# Side-chain replacements in a nanobody against DndE

## The starting design

The starting design is a 121-residue nanobody set against a largely helical surface of its target, the DNA sulfur modification protein DndE. All structures and binding outcomes here come from computation, not measurement.

Target sequence: MKLQRLRVCEEVDLRLRTLKARTGLTPNLLCRLGFCLSLNDPTPPDPDQYPEDSQREINRYTLTGPWDSLFVALLKERCYQDGFGEDELDSHFRAHVNRGVLILYKQVRELEDLARLV

Starting binder sequence: EVQLVESGGGLVQPGGSLRLSCAASGFSTAFGSFIGWVRRAPGKGEELVAYLLPSSGSTDYADSVKGRFTISADISKNTAYLQMNSLRVEDTAVYYCAKGEGILGLFRLHWGQGTLVTVSS

Co-folded model of the target and the binder:
Amino acid sequence: MKLQRLRVCEEVDLRLRTLKARTGLTPNLLCRLGFCLSLNDPTPPDPDQYPEDSQREINRYTLTGPWDSLFVALLKERCYQDGFGEDELDSHFRAHVNRGVLILYKQVRELEDLARLV
Amino acid sequence: EVQLVESGGGLVQPGGSLRLSCAASGFSTAFGSFIGWVRRAPGKGEELVAYLLPSSGSTDYADSVKGRFTISADISKNTAYLQMNSLRVEDTAVYYCAKGEGILGLFRLHWGQGTLVTVSS
């Protein structure tokens, strides 16, 4: 996987601002949690639904933190199960981040709602 | 409640070997589950030394231990291992077995009490 940073789509940027207001958590932590939720969703995301059309740039290594190799391994396993190759990892990383934030937005109204997710 | 019990630590000379064991009540094979070894040296932060994904059998290592340490697991016996070869003074630390269940496991880690490894002449 060659991706080092990504821009989220406009809707996801808006939802990240809303989620930060609701929870007090940083966009990087929100994206990290969303990414995991998206990897667990039974349907694969469509990268074409999430254009890089916002001004919000997310650094991969700030998002993954000290567990980057684990996140890459989980993405590879999910993409393999979905029938996608290693040349599609970058686009699916972006797709899972974007879709994950939307999933999180629907489930979380305040910080305490995160306890139900874990 | 899941319990993790590490064993196999001790005093060893540089160049020596130790094998750490981690006995658990169970290891999940659900997607996103992992088994890891984390170490903490005195006055230093935590370092993820190695991890294993039970769903695929995938493993990886910190650069500081690649080629010297090997993680393995016997899922049917609920036991994980860390084989440590060619030990160095800088490997001195308390070693913790950690696990996460499912894709959100990193947000809800389970830890053992740790086992001390001292590498000293």

Numbering runs sequentially along each chain and follows no antibody scheme.

From CDR1, F31 lies against target L39, L74 and E77, while binder F34 meets target W67 and L70. Framework L48 also touches target W67. From CDR2, Y51 and L53 rest on target L70, Y51 hydrogen-bonds to the backbone of target S69, and binder S55 bonds to target E77. CDR3 presents four nonpolar side chains: I103 to target C36, L39 and N40; L104 to target L37 and L117; L106 to target W67, L70 and F71; and F107 to target R32 and L33.

Each variant is built on, and compared with, the best design so far, called the reference. Replacements are always in the binder.

## F31I

The F31I variant's predicted engagement with the target fades sharply. The CDR1 phenylalanine spans target L39, L74 and E77, whereas isoleucine reaches only target Q81. Binder Y51 also loses its hydrogen bond to the target backbone. A shorter, branched side chain apparently cannot cover the surface that the flat ring does, and the reference stands.

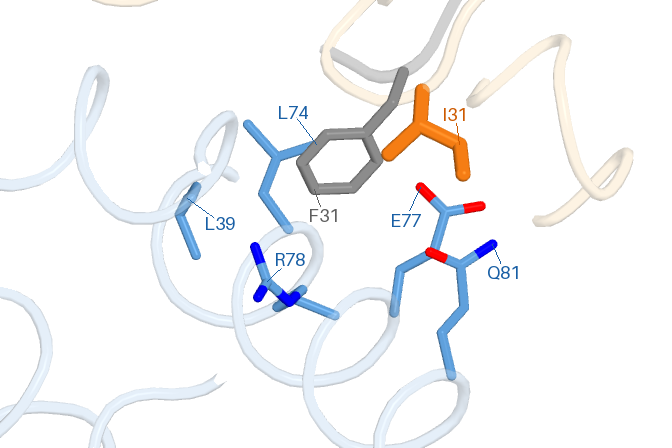
F31I, with the old side chain in gray, the new one in orange, and target L39, L74, E77, R78 and Q81 in blue. Throughout, dashed lines are the polar contacts of just the one model drawn; the text counts only contacts that most of the models share.

## I103V

The complex bearing I103V is predicted to be about as tight as the reference. Valine is one carbon smaller, yet keeps this CDR3 position's contacts with target C36, L39 and N40. The extra carbon seems dispensable, but removing it brings no clear gain, so isoleucine stays.

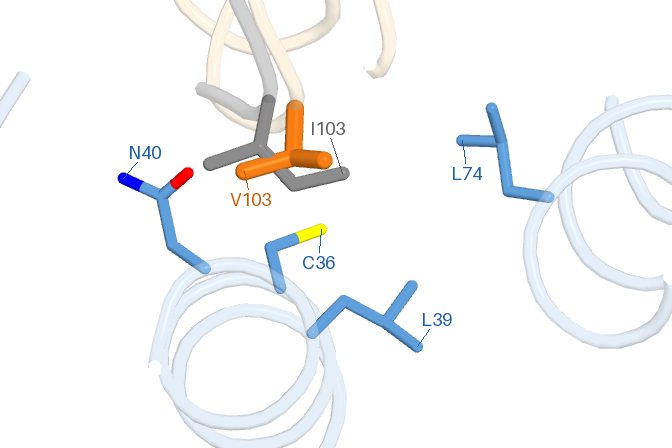
I103V beside target C36, L39, N40 and L74.

## Y51K

In a word, the prediction for Y51K is neutral. Like tyrosine, lysine at this CDR2 position lies along target S69 and L70 and hydrogen-bonds to the S69 backbone. Its hydrocarbon stem and terminal amine plausibly stand in for the ring and hydroxyl. The replacement is not carried forward.

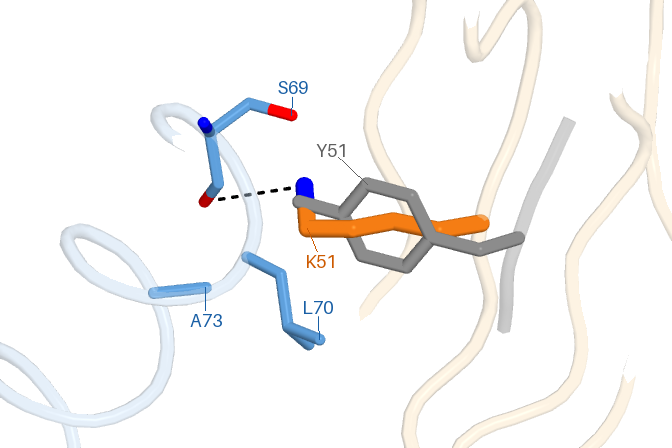
Y51K beside target S69, L70 and A73.

## F31R and S55Y

Per the model, F31R with S55Y probably impairs recognition of the target. Arginine hydrogen-bonds to target Q81 but leaves target L39, L74 and E77. In CDR2, tyrosine gives up serine's bond to target E77 and only grazes Q81. Either loss could matter, and neither replacement is kept.

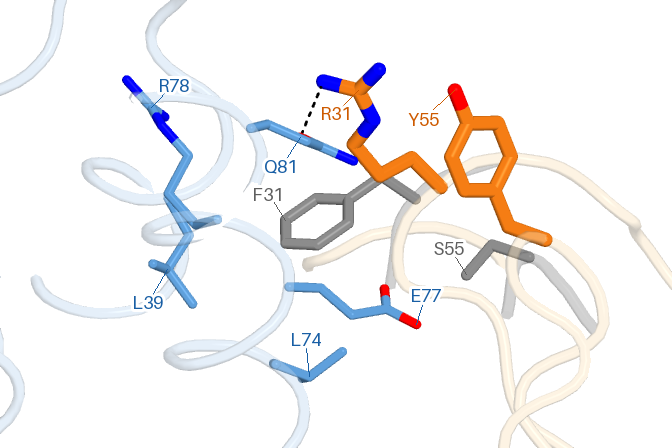
F31R and S55Y with target L39, L74, E77, R78 and Q81.

## L53Q and L106M

All told, the variant with L53Q and L106M is expected to bind more weakly. Glutamine in CDR2 still meets target L70, though it brings a polar amide to a nonpolar partner. Methionine in CDR3 retains target L70 and F71 but loses W67. The bond from binder S55 to target E77 also disappears. The cost cannot be assigned to one replacement, and both are dropped.

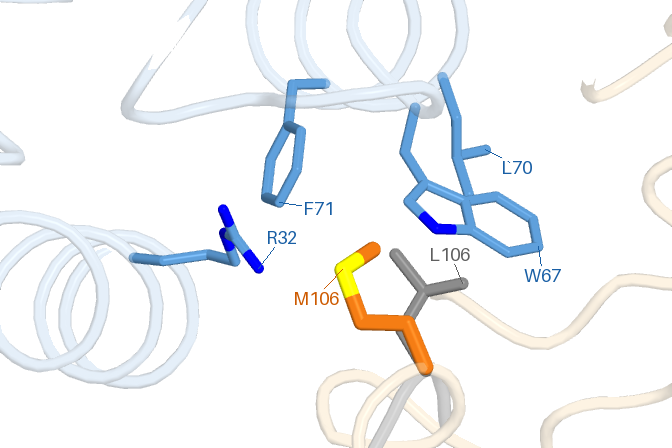
L106M with target R32, W67, L70 and F71.

## S56N

With S56N, predicted affinity stays about where it is. Serine at this CDR2 position scarcely reaches target E77, while the longer asparagine forms a hydrogen bond to it. Neighbouring binder S55 loses its own bond to E77, so the change looks like an exchange of donors. The reference keeps serine.

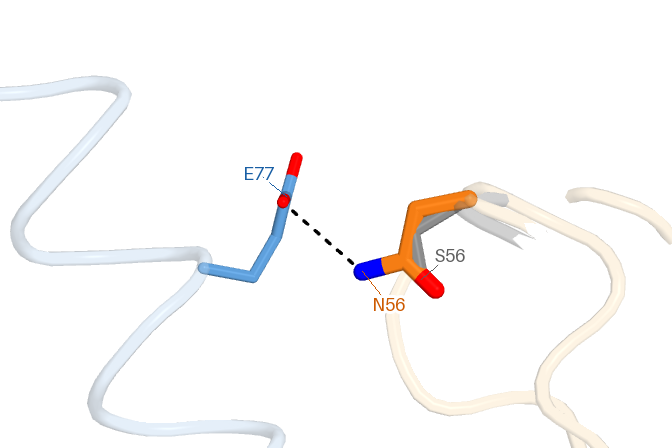
S56N beside target E77.

## L104S

The L104S variant's modelled engagement with the target fades. The CDR3 leucine sits against target L37 and L117, whereas the small, polar serine touches target V118. The binder shifts its pose, and its L106 separates from target W67, L70 and F71. This suggests that L104 helps seat the surrounding loop, and it is retained.

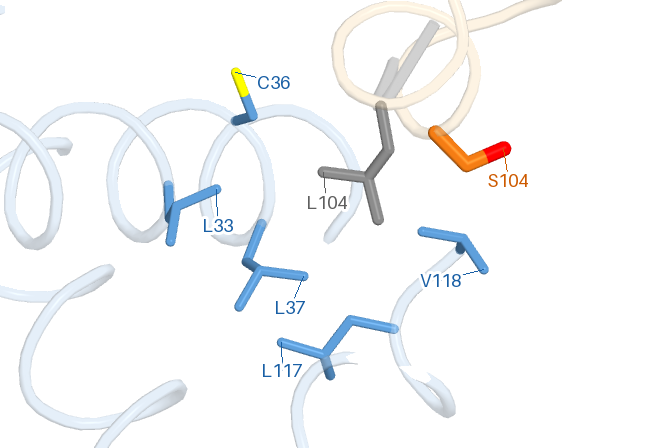
L104S with target L33, C36, L37, L117 and V118.

## F31A and I103L

The complex bearing F31A and I103L is predicted to be far looser than the reference. Alanine makes no lasting contact where the CDR1 ring lay. In CDR3, leucine only brushes target C36 and gives up L39 and N40, and binder Y51 loses its hydrogen bond as well. F31I makes removal of the ring a plausible cause, but the altered branching at position 103 may contribute. Both replacements are discarded.

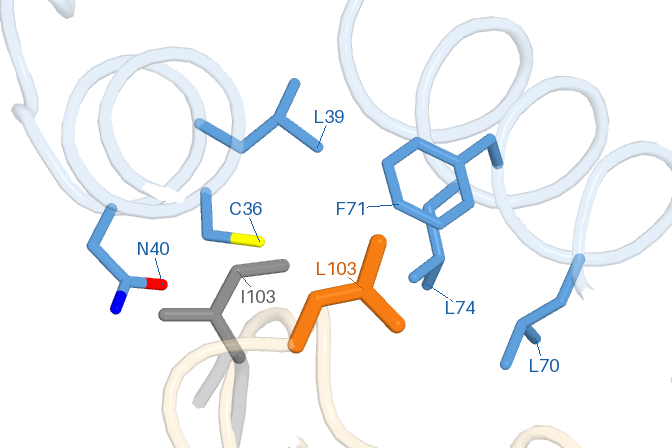
I103L with target C36, L39, N40, L70, F71 and L74.

## L106R

Summed up in a word, the prediction for L106R is worse. Arginine leaves the CDR3 leucine's patch of target W67, L70 and F71 and hydrogen-bonds to the backbone of target R116. Binder F31 and I103 both lose target L39, and F31 also loses target L74. A charged group probably suits the nonpolar patch poorly, so leucine stays.

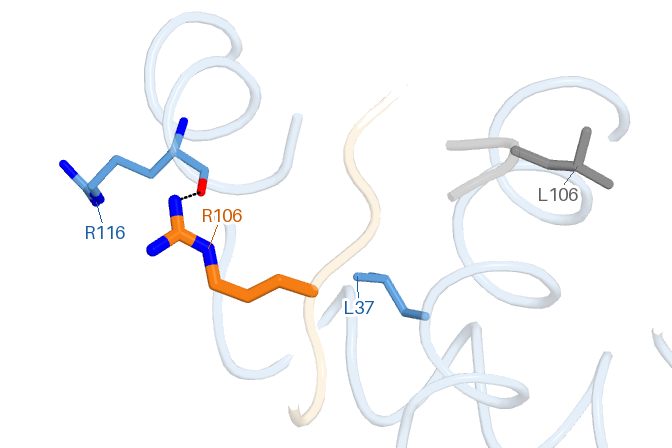
L106R with target L37 and R116, the old binder superimposed on the new pose.

## F34Y and L109P

Per the model, F34Y with L109P probably enhances recognition of the target. Tyrosine in CDR1 keeps phenylalanine's contacts with target W67 and L70, and neither leucine nor proline at CDR3 position 109 touches the target consistently here.

The differences appear elsewhere. Framework E46 gains a hydrogen bond to target W67, binder L53 reaches target E77, and binder F107 reaches target C36. Meanwhile binder L104 loses target L37, and binder L106 loses target W67. Proline restricts the backbone and may reshape CDR3, but this variant cannot separate the two effects. Both replacements enter the new reference.

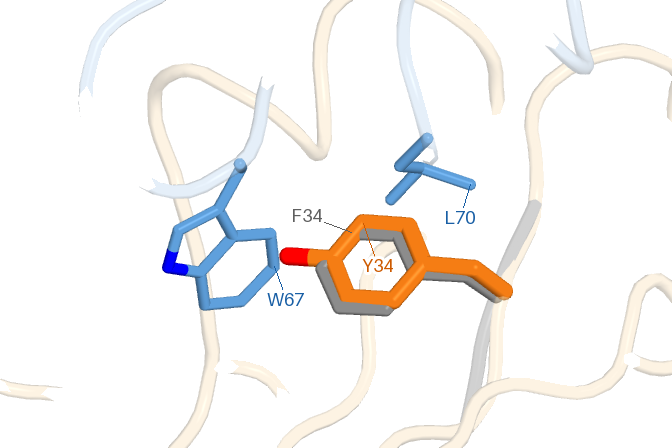
F34Y beside target W67 and L70.

## Y51R

All told, the Y51R variant is predicted to bind far more weakly. In the current reference, the CDR2 tyrosine lies against target S69, L70 and A73. Arginine merely skims them, and the bond from binder E46 to target W67 is lost.

Positive charge alone is a doubtful explanation, since lysine is tolerated in the starting design. Arginine's broad guanidinium group may fit poorly, or the site may be more demanding in this reference. Tyrosine remains.

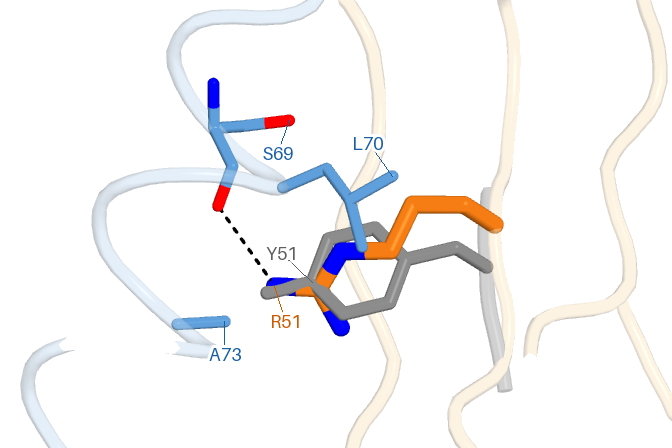
Y51R beside target S69, L70 and A73.

## F107L

With F107L, affinity for the target is expected to increase. Leucine in CDR3 keeps target R32, L33 and C36 while giving up the ring's contact with target L29. Binder I103 gains target L74, binder L104 trades target L117 for C36, and binder F31 trades target L39 and L74 for Q81. The smaller side chain may let the loop settle more comfortably, although these mixed changes do not clearly explain the gain. This variant becomes the reference.

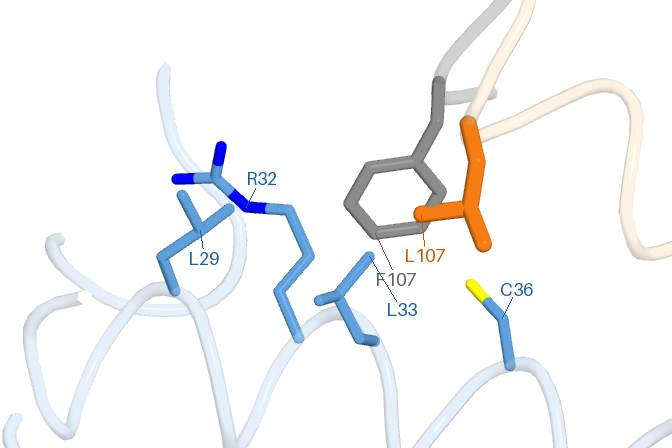
F107L with target L29, R32, L33 and C36.

## S56H and L104Y

With S56H and L104Y together, predicted engagement with the target weakens. Histidine in CDR2 preserves the hydrogen bond that serine now makes to target E77 and also leans against that residue. Tyrosine in CDR3 keeps target C36 and L37 and adds V118. However, binder F31 loses target Q81, and binder L53 loses target E77. The bulkier pair may gain local contact at the expense of the overall fit, and it is not kept.

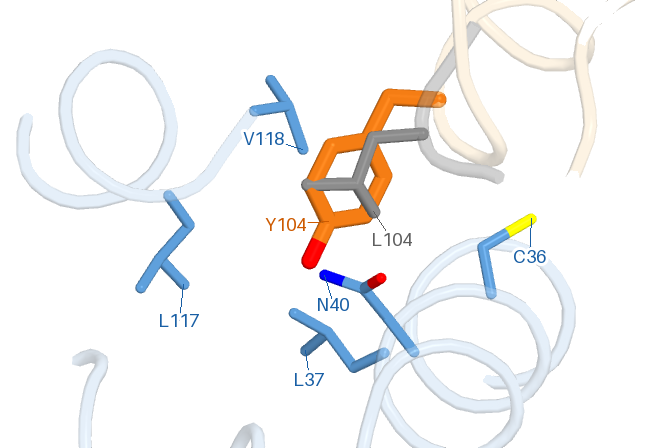
L104Y with target C36, L37, N40, L117 and V118.

## I103P

The modelled complex bearing I103P is likely tighter than the reference. Proline keeps isoleucine's contacts with target L39 and N40 and loses L74, so contacts alone do not explain the improvement. One possibility is that its ring holds CDR3 near the bound shape, lowering the cost of ordering the loop. I103P is carried into the new reference.

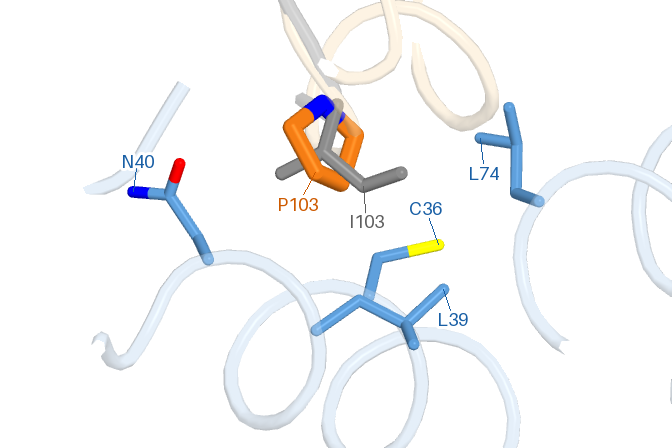
I103P beside target C36, L39, N40 and L74.

## Y34H

In a word, the computed outcome of Y34H is worse. The CDR1 tyrosine touches both target W67 and L70, whereas histidine retains only L70. Its smaller, more polar ring probably makes a poorer partner for the tryptophan. The reference is unchanged.

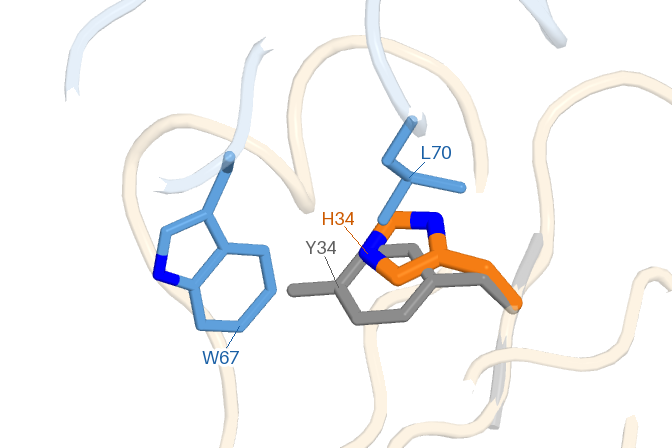
Y34H beside target W67 and L70.

## Y34F

Per the model, Y34F probably leaves recognition of the target intact. Restoring the original CDR1 phenylalanine preserves contact with target W67 and L70, although binder R108 loses target V118. The hydroxyl thus seems to add little here. That points toward L109P as the source of the earlier paired gain, though only indirectly, because CDR3 has since changed. The reference keeps tyrosine.

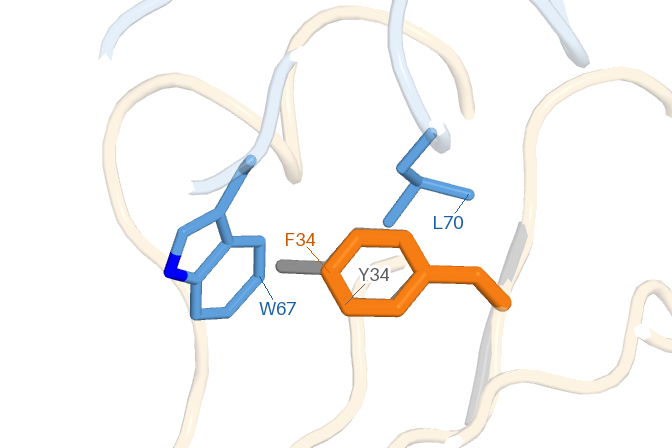
Y34F beside target W67 and L70.

## F31S and Y34M

All told, the variant with F31S and Y34M is expected to bind much more weakly. Serine exchanges the ring's contacts with target E77, R78 and Q81 for a hydrogen bond to Q81. Methionine, also in CDR1, still meets target W67 and L70. A new bond from the backbone of binder G32 to target E77 does not rescue the variant. Loss of the ring at 31 fits the earlier results, but methionine may share the blame, and neither replacement is kept.

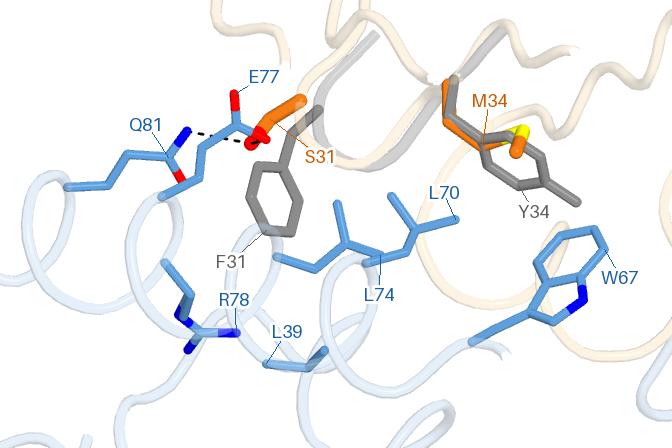
F31S and Y34M with target L39, W67, L70, L74, E77, R78 and Q81.

## The final design: F34Y, I103P, F107L and L109P

The best design overall is the reference established by I103P. It is predicted to bind far better than the starting design, and its interface is modelled with confidence.

Final binder sequence: EVQLVESGGGLVQPGGSLRLSCAASGFSTAFGSYIGWVRRAPGKGEELVAYLLPSSGSTDYADSVKGRFTISADISKNTAYLQMNSLRVEDTAVYYCAKGEGPLGLLRPHWGQGTLVTVSS

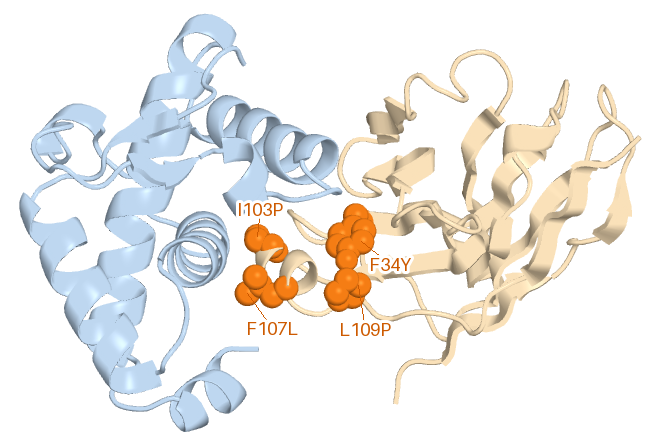
The final complex, with the target in pale blue, the binder in pale orange, and side chains that differ from the start as orange spheres.

## What DndE wants from a binder

The predictions favor a nonpolar CDR3 with moderately sized side chains. Binder L104 covers target C36 and L37, binder L106 covers target C36, L70, F71 and L74, and binder L107 covers target R32, L33 and C36. Proline is favored at binder position 103, beside target L39 and N40, and less certainly at 109.

They also favor aromatic residues in the other loops: phenylalanine at 31 against target E77, R78 and Q81, tyrosine or phenylalanine at 34 against target W67 and L70, and tyrosine at 51 against target S69, L70 and A73, although lysine serves there in the starting design. Target W67 is further surrounded by binder V38, L48, P109 and W111 and hydrogen-bonds to binder E46. A small polar residue at binder position 55 or 56 supplies a bond to target E77.

The predictions disfavor every tested variant that removes F31, along with arginine at 51 or 106, serine at 104 and histidine at 34. On this surface, a new hydrogen bond repeatedly fails to make up for lost nonpolar contact.